Client: The target is a DUF6409 family protein from Streptomyces, possibly just one domain: MAIAVIPHPPNVLAAGTVVRCWHWVDGRNLGVRKAIVLGSYSVYDPAACYWMWFYTLGPASRDEHTVCHSFPREITTVGTVEDMSERMLAKIVAGLADFPEASAVRDRAAALADHLRKARLARRR
The starting binder is an antibody Fv: VH: QVQLVQSGAEVKKPGASVKVSCKASGYTFSGYPIHWVRQAPGQRPEWMGWITLPLGSTKYSQKFQDRVNLTRDTSASTVFMELINLRFEDTAIYYCIRLSGNAPWGQGTLVTVSS VL: EIVLTQSPLSLPVTLGQPASISCRSSQDVTYLGLVKMLNWFQQRPGQSPRRLIYKASNRASGVPDRFSGSGSGTDFTLRISRVEAEDIGVYYCMQNLDNTLTFGQGTRLEIK

This is the structural model for those sequences.
């Protein structure tokens, strides 16, 4: 099959990027939500996908926490996991424990949380 | 609502192979792995491995790694578990599980190994 | 391998009374010191299992608030504050640390 060039957002998003984007599940638009890019891939080169984890959903939410997008209608970069607080990083690690393919982001968040914890404890002197 | 629907029961002879399918409906591609477990009569469930639909990444339990192969057909939202060189002790109900939300299990596939 | 041991294996209860099921793991099931990777499943007669509790204490969607999970280290408990007839079935604890699964033996909950 010939490879077709499919337009992408102007930015190539790395794993660990925090974005606002449309949350689509089974053709339903659930609104704009914050998400963390877990990675990207293409199965059939004419399309690329980002895995987005919508980390603001509560643990009891029935909405899908991971979505593969070829072209989210709108992607706005708002930061990276390096910008997050110790408390938020702990939540990220907890949420990503179930995703074996998100280990790079998960391990990075865990290391950052540990670094911030140590810095916080050192300041108490 | 996510449902996992498995292929029907199988009767096999020792030394044969079995391939059980698990079709996921009601969701798009996700990073949650599909696990396979089995339960023989009177035994606790026993984990065999997992596969992901987007990338096809796998992990196998040490007990089964030489006899189990997990594959997927992403376009059909289906994963497959193949167990080779069947033995009598492989008689069990085989389940697929997605560990997200309510963690749905497939309905189970009875595999009977008899001579 | 992480081994989970449930007790009791059979639990007869009177309707309306509380019930507790214990699960002990052979190792700490805490992921990176942060997340307790312990689940509780319910299998009603004739049905596929469903998850009640994940990460030790979080109720899954649609699970009644009479179910609660607690515990730390290697000792975990599922509690039903007031047993109803629909709660009959088998309950399993399950750990999924590093996405490798092990199950307890199961606890059969029955009405006296």
């Amino acid at each position: 099959m010939a490879i077709a060039v499919i337009p992408h957002p102007p930015n190539v998003l790395a794993a660990g990027t925090v974005v606002r984007c449309w949350h689509w599940v089974d053709g339903r638009n659930l609104g704009v939500r914050k998400a963390i890019v877990l990675g990207s891939y293409s199965v059939y080169d004419p399309a690329a996908c980002y895995w987005m984890w919508f980390y603001t959903l509560g643990p009891a939410s029935r909405d899908e926490h991971t979505v593969c997008h070829s072209f989210p209608r709108e992607i706005t970069t708002v930061g990276t996991v390096e910008d997050m607080s110790e408390r938020m990083l702990a939540k990220i690690v907890a949420g990503l424990a179930d995703f074996p393919e998100a280990s790079a982001v998960r391990d990075r968040a865990a290391a950052l949380a540990d670094h911030l914890r140590k810095a916080r404890l050192a300041r108490r002197r | 609502q996510v449902q996992l629907v498995q292929s029907g029961a199988e009767v096999k002879k020792p030394g044969a192979s079995v391939k059980v399918s698990c079709k996921a409906s009601g969701y798009t591609f996700s990073g949650y792995p599909i696990h396979w477990v089995r339960q023989a009569p009177g035994q606790r469930p026993e984990w065999m491995g997992w596969i992901t639909l987007p990338l096809g990444s796998t992990k196998y339990s040490q007990k089964f790694q030489d006899r189990v192969n997990l594959t997927r057909d992403t376009s059909a939202s289906t994963v497959f578990m193949e167990l080779i060189n069947l033995r009598f002790e492989d008689t069990a109900i085989y389940y697929c599980i997605r560990l997200s939300g309510n963690a749905p299990w497939g309905q189970g596939t009875l595999v009977t190994v008899s001579s | 391998e992480i081994v989970l041991t449930q007790s009791p294996l059979s639990l007869p209860v009177t309707l309306g009374q509380p019930a507790s099921i214990s699960c002990r793991s052979s190792q700490d099931v805490t992921y990176l010191g942060l997340v307790k990777m312990l689940n509780w499943f319910q299998q009603r007669p004739g049905q596929s299992p469903r998850r009640l509790i994940y990460k030790a204490s979080n109720r899954a969607s649609g699970v009644p608030d009479r179910f609660s999970g607690s515990g730390s280290g290697t000792d975990f408990t599922l509690r039903i504050s007031r047993v109803e007839a629909e709660d009959i079935g088998v309950y399993y604890c399950m750990q999924n640390l590093d996405n490798t699964l092990t199950f307890g033996q199961g606890t059969r909950l029955e009405i006296k």
Where does it sit?

Consultant: The heavy chain meets Y41, E64, C68 and the D98 to E101 loop, while the light chain lies along the helix carrying A90, V93, A94 and A97. H: and L: mark the antibody's chains, each numbered sequentially; unprefixed residues are the target's. Every structure, gain, loss and neutral result here is a computational estimate, not a measurement.

Client: What about W to I at position H:50 with L to T at position L:34?

Consultant: The predicted effect is negative. H:W50 rests against P100, and L:L34 against A90 and V93. Both replacements offer less nonpolar surface, but the variant has no reliable pose to confirm that explanation.

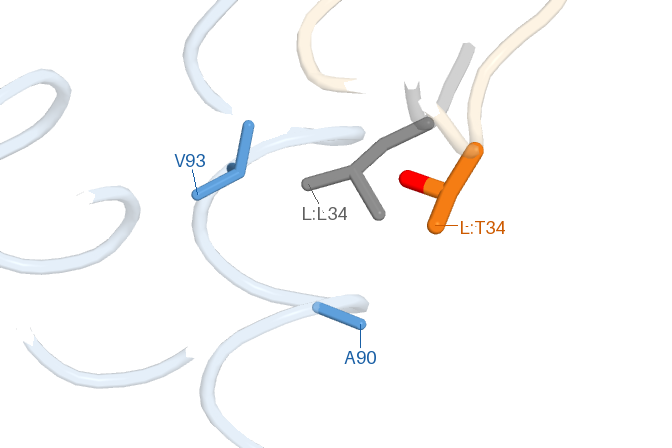
L to T at position L:34, overlaid on the baseline pose near A90 and V93, with the old side chain gray, the new one orange and target residues blue. Each close-up shows one of several predicted models, with close polar atoms joined by dashes; the text follows the consensus of the predictions, so the two can differ.

Client: And L to K at position H:55 with L to A at position L:34?

Consultant: That is predicted to diminish binding sharply. H:L55 lies against Y41 and E101. Lysine might seem a partner for E101, yet no dependable pose emerges. Shrinking L:34 may also matter.

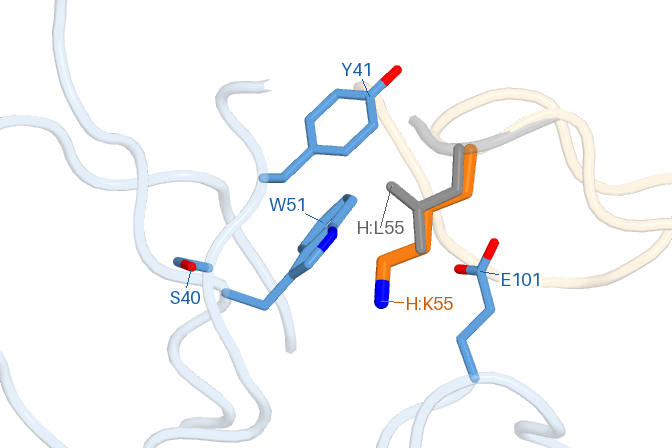
L to K at position H:55, near Y41, W51 and E101.

Client: F to S at position H:29 with L to G at position H:55?

Consultant: Expect a much weaker binder. H:F29 touches C68, and glycine leaves H:55 no side chain for Y41. With the pose uncertain, I can't divide the blame.

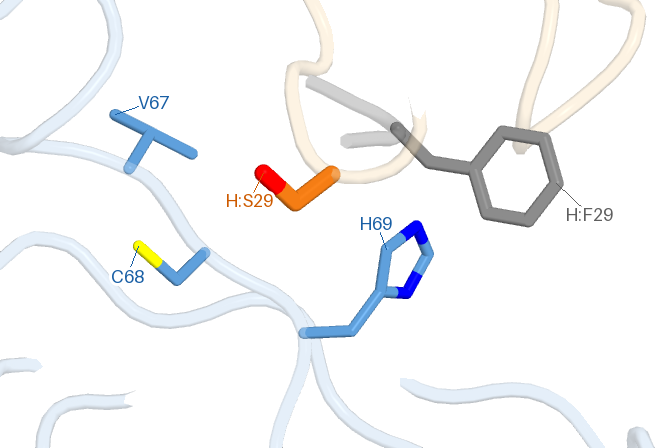
F to S at position H:29, near V67, C68 and H69.

Client: How about T to Y at position H:52 and N to Y at position L:58?

Consultant: This variant underperforms badly in silico. H:T52 hydrogen-bonds to E101, while L:N58 has no consistent target contact. Tyrosine may carry the hydroxyl too far out for that bond, though there is no trustworthy pose to check.

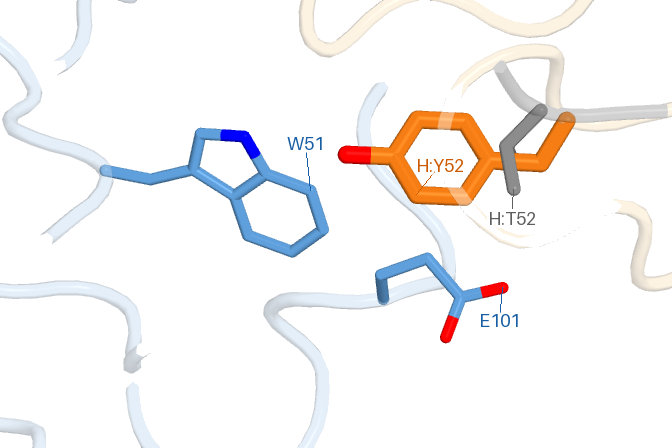
T to Y at position H:52, near W51 and E101.

Client: Y to R at position H:32, with L to G at position H:55?

Consultant: The predicted effect is strongly negative, and the placement is unresolved. H:Y32 sets its ring against D98 and F99. Arginine could suit the acid but lacks the ring, and H:55 again loses its side chain.

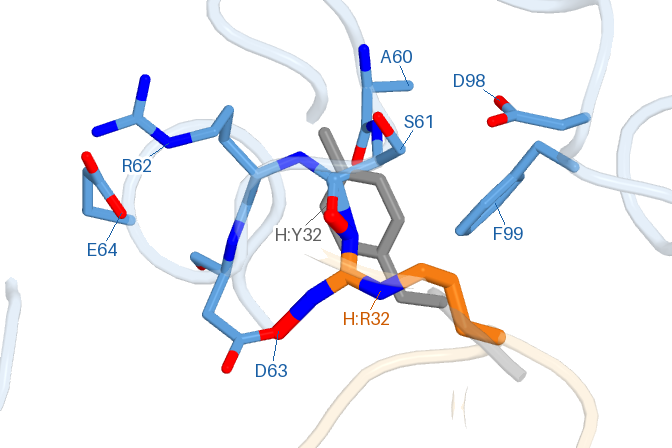
Y to R at position H:32, near D63, D98 and F99.

Client: Y to T at position H:32 and Y to W at position L:54?

Consultant: That is expected to be a far weaker binder, again without a convincing pose. Threonine is probably too short to replace the ring against D98 and F99. The framework residue L:Y54 touches P59, so added bulk there could contribute.

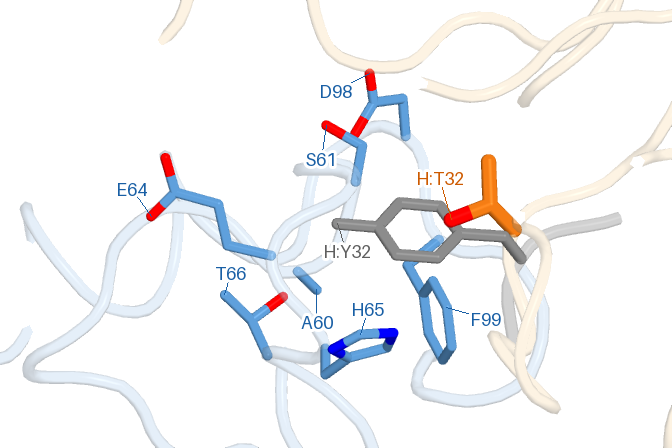
Y to T at position H:32, near T66, D98 and F99.

Client: G to K at position H:101 with Y to F at position L:31?

Consultant: This pair is predicted to boost binding and becomes the baseline. H:K101 reaches P59, where glycine made no lasting contact. L:F31 gives up tyrosine's hydrogen bond to R106 but still packs against V93, A97 and R106, suggesting the hydroxyl is dispensable. L:V35 also picks up V93. Either edit could explain the gain.

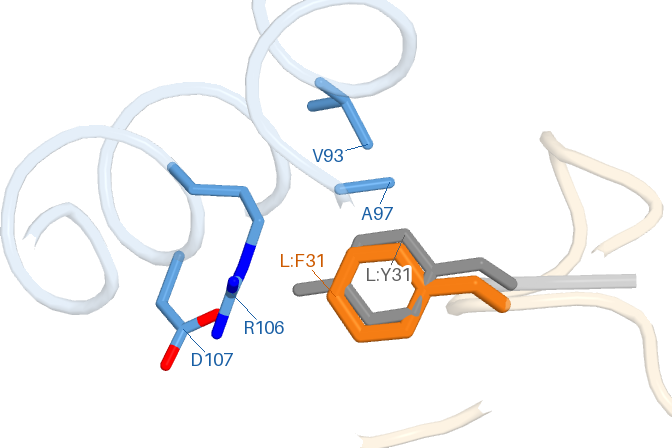
Y to F at position L:31, near V93, A97 and R106.

Client: F to S at position H:29 with S to T at position H:57?

Consultant: It outperforms the baseline in silico, so both edits carry forward. H:F29, by now against H69, gives way to a serine whose backbone hydrogen-bonds to that residue's backbone. H:T57 keeps the hydrogen bond to E101 and adds a methyl group. H:Y32 gains a bond to D63, and L:L32 and L:L34 meet V93 and A90 respectively, although L:V35 leaves V93. Since serine at H:29 is tolerated here, the earlier loss with it more likely reflects glycine at H:55.

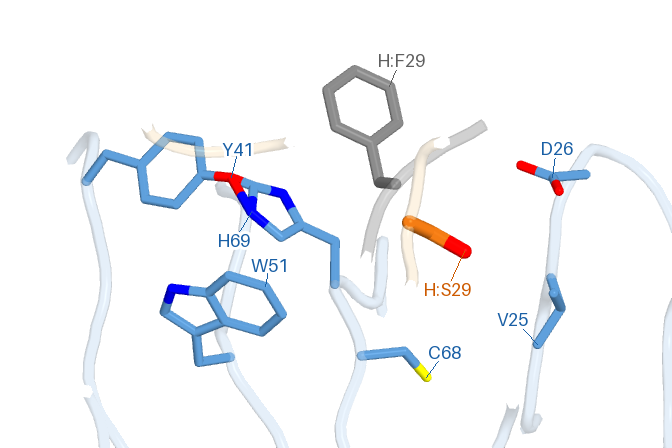
F to S at position H:29, near C68 and H69.

Client: S to D at position H:30 and K to R at position H:101?

Consultant: The predicted effect is negative. H:K101 now touches D63 and bonds to it through its own backbone; arginine engages P59 instead. H:Y32 also loses D63, and H:T28 its bond to D26. H:30 only grazes the target either way. Losing D63 plausibly outweighs new light-chain contacts with D107 and A110.

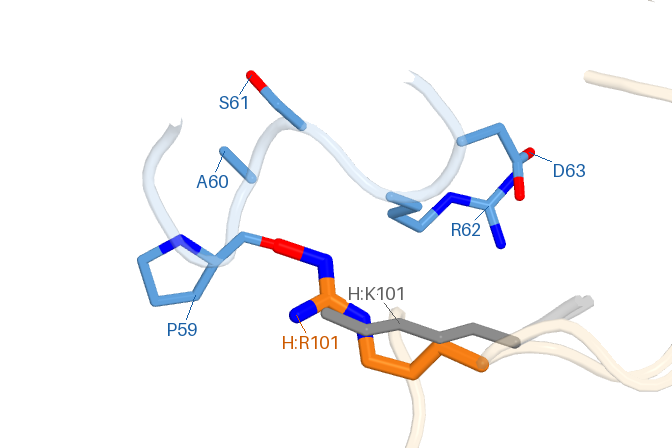
K to R at position H:101, near P59 and D63.

Client: P to N at position H:54 with T to R at position H:57?

Consultant: That is expected to be a weaker binder. H:N54 keeps W51 and bonds to E101, but loses proline's contact with H69. H:R57 touches E101 without threonine's hydrogen bond or a salt bridge. H:L55 loses Y41 and H:Y32 its bond to D63, and new bonds from the H:L55 backbone to E101 and H:S100 to D63 apparently don't compensate.

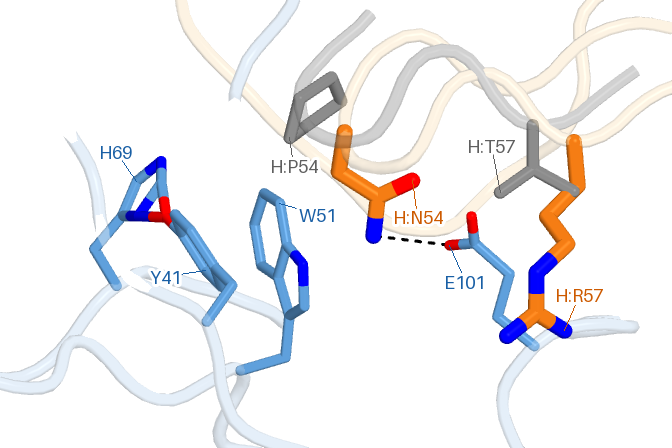
P to N at position H:54 and T to R at position H:57, near Y41, W51, H69 and E101.

Client: T to R at position H:52 with R to L at position H:98?

Consultant: It is predicted to diminish binding greatly, with no credible pose. As with tyrosine, a large residue replaces the compact partner of E101, which may crowd the site. H:R98 only brushes E64 in this baseline, but removing it could still matter.

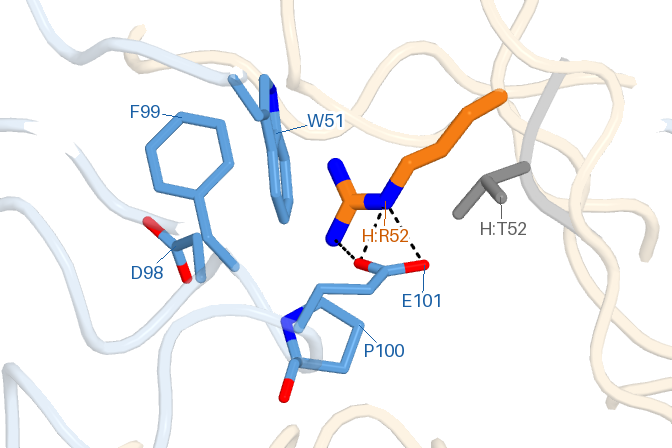
T to R at position H:52, near W51, P100 and E101.

Client: G to F at position H:31 and L to Y at position L:34?

Consultant: The predicted effect is positive, making this the new baseline. H:G31 offered a backbone hydrogen bond to V67; phenylalanine instead packs against W51, V67, C68 and F99, a hydrophobic patch well suited to a ring. L:Y34 keeps A90 and V93. L:L32 gains A110 and L:N99 bonds to the A97 backbone, while H:T28 loses D26 and H:P54 loses W51. The filled patch is the likelier cause, but neither edit appears alone.

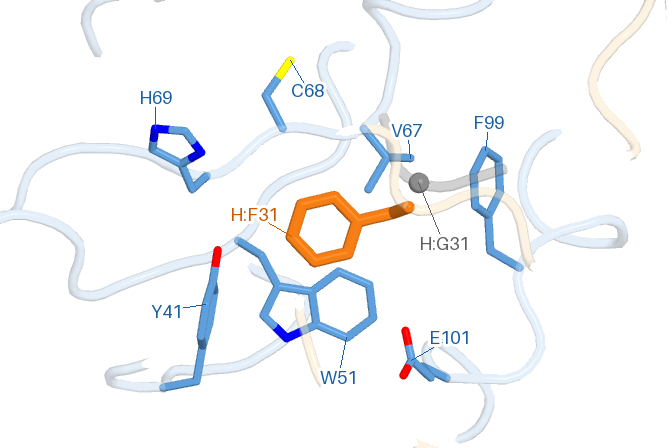
G to F at position H:31, near W51, V67, C68 and F99.

Client: T to D at position H:28 with Y to R at position L:34?

Consultant: This variant falls far short of the baseline in silico. L:R34 keeps V93 and forms a salt bridge with D114, but abandons A90. H:28 loses its faint contact with D26, perhaps through charge repulsion. H:F31 also loses V67, L:L32 loses V93, and L:N99 its bond to A97. The salt bridge seems a poor trade.

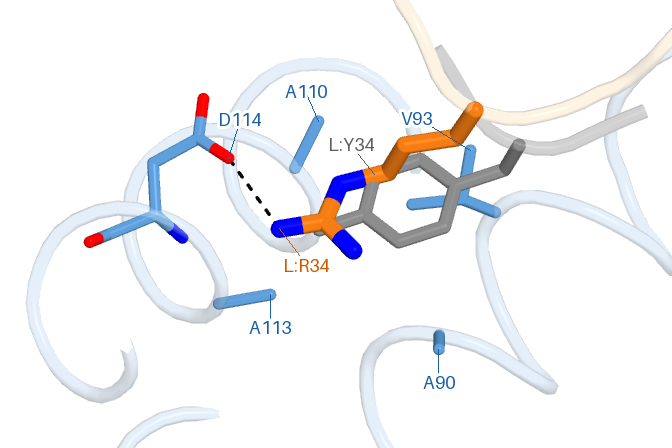
Y to R at position L:34, near A90, V93 and D114.

Client: P to A at position H:33 and L to F at position H:55?

Consultant: Expect a weaker binder. H:P33 sits against P100, which alanine hardly reaches. H:F55 touches the same Y41, W51 and E101 as leucine, so the contacts show no fault there. Thinner packing on P100 is the plausible cost.

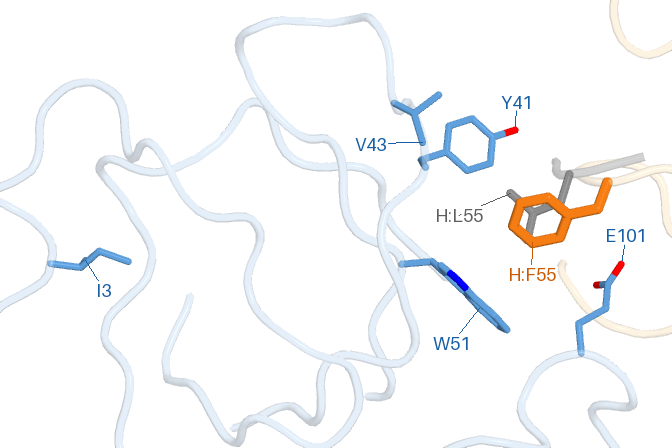
L to F at position H:55, near Y41, W51 and E101.

Client: F to A at position H:31 with Y to K at position H:32?

Consultant: The predicted effect is heavily negative. H:A31 vacates the hydrophobic patch, making just a backbone hydrogen bond to T66. H:K32 keeps tyrosine's neighbors and forms salt bridges with D63 and D98, but H:K101 loses D63 and L:K55 its salt bridge to D98. H:S30 gains E64 and L:N99 gains D98. I infer that the lysine competes for acids already paired, while the patch goes unfilled.

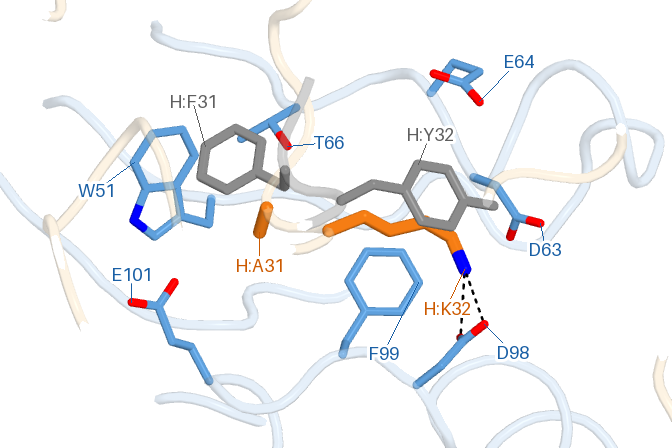
F to A at position H:31 and Y to K at position H:32, near W51, D63, T66, D98 and F99.

Client: Which design comes out best?

Consultant: The baseline carrying H:S29, H:F31, H:T57, H:K101, L:F31 and L:Y34. It is predicted to bind far better than the start, with moderate confidence in the interface.
Its sequence is: VH: QVQLVQSGAEVKKPGASVKVSCKASGYTSSFYPIHWVRQAPGQRPEWMGWITLPLGTTKYSQKFQDRVNLTRDTSASTVFMELINLRFEDTAIYYCIRLSKNAPWGQGTLVTVSS VL: EIVLTQSPLSLPVTLGQPASISCRSSQDVTFLGYVKMLNWFQQRPGQSPRRLIYKASNRASGVPDRFSGSGSGTDFTLRISRVEAEDIGVYYCMQNLDNTLTFGQGTRLEIK

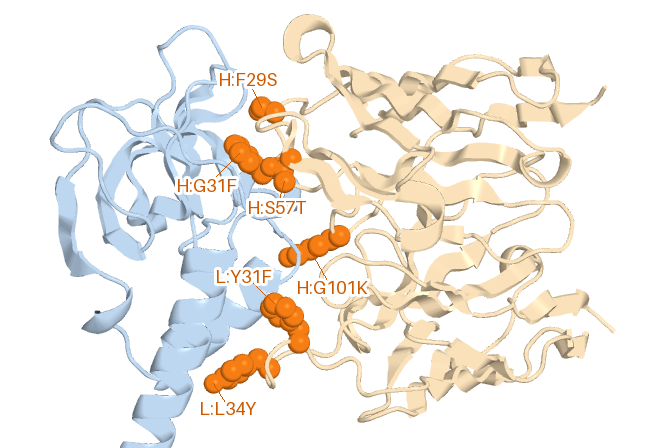
The whole final complex, with the target pale blue, the binder pale orange and changed side chains as orange spheres.

Client: So what does this target want?

Consultant: The predictions favor an aromatic ring at H:31 against W51, V67, C68 and F99, with tyrosine at H:32 spanning D63, D98 and F99. They favor H:P33 and H:W50 against P100, leucine at H:55 beside Y41, and small hydroxyl side chains at H:52 and H:57 for E101. H:K101 meets D63, H:R98 pairs with E64, and L:K55 and L:N96 hold D98. Along the A90 to A97 helix, they favor sizeable uncharged residues such as L:F31 and L:Y34.

Because the edits come in pairs, individual preferences remain inferences. The predictions argue against bulk at H:52, shrinking H:55 or L:34, and replacing H:Y32. Above all, avoid trading packing or short hydrogen bonds for positive charge simply because an acid lies nearby.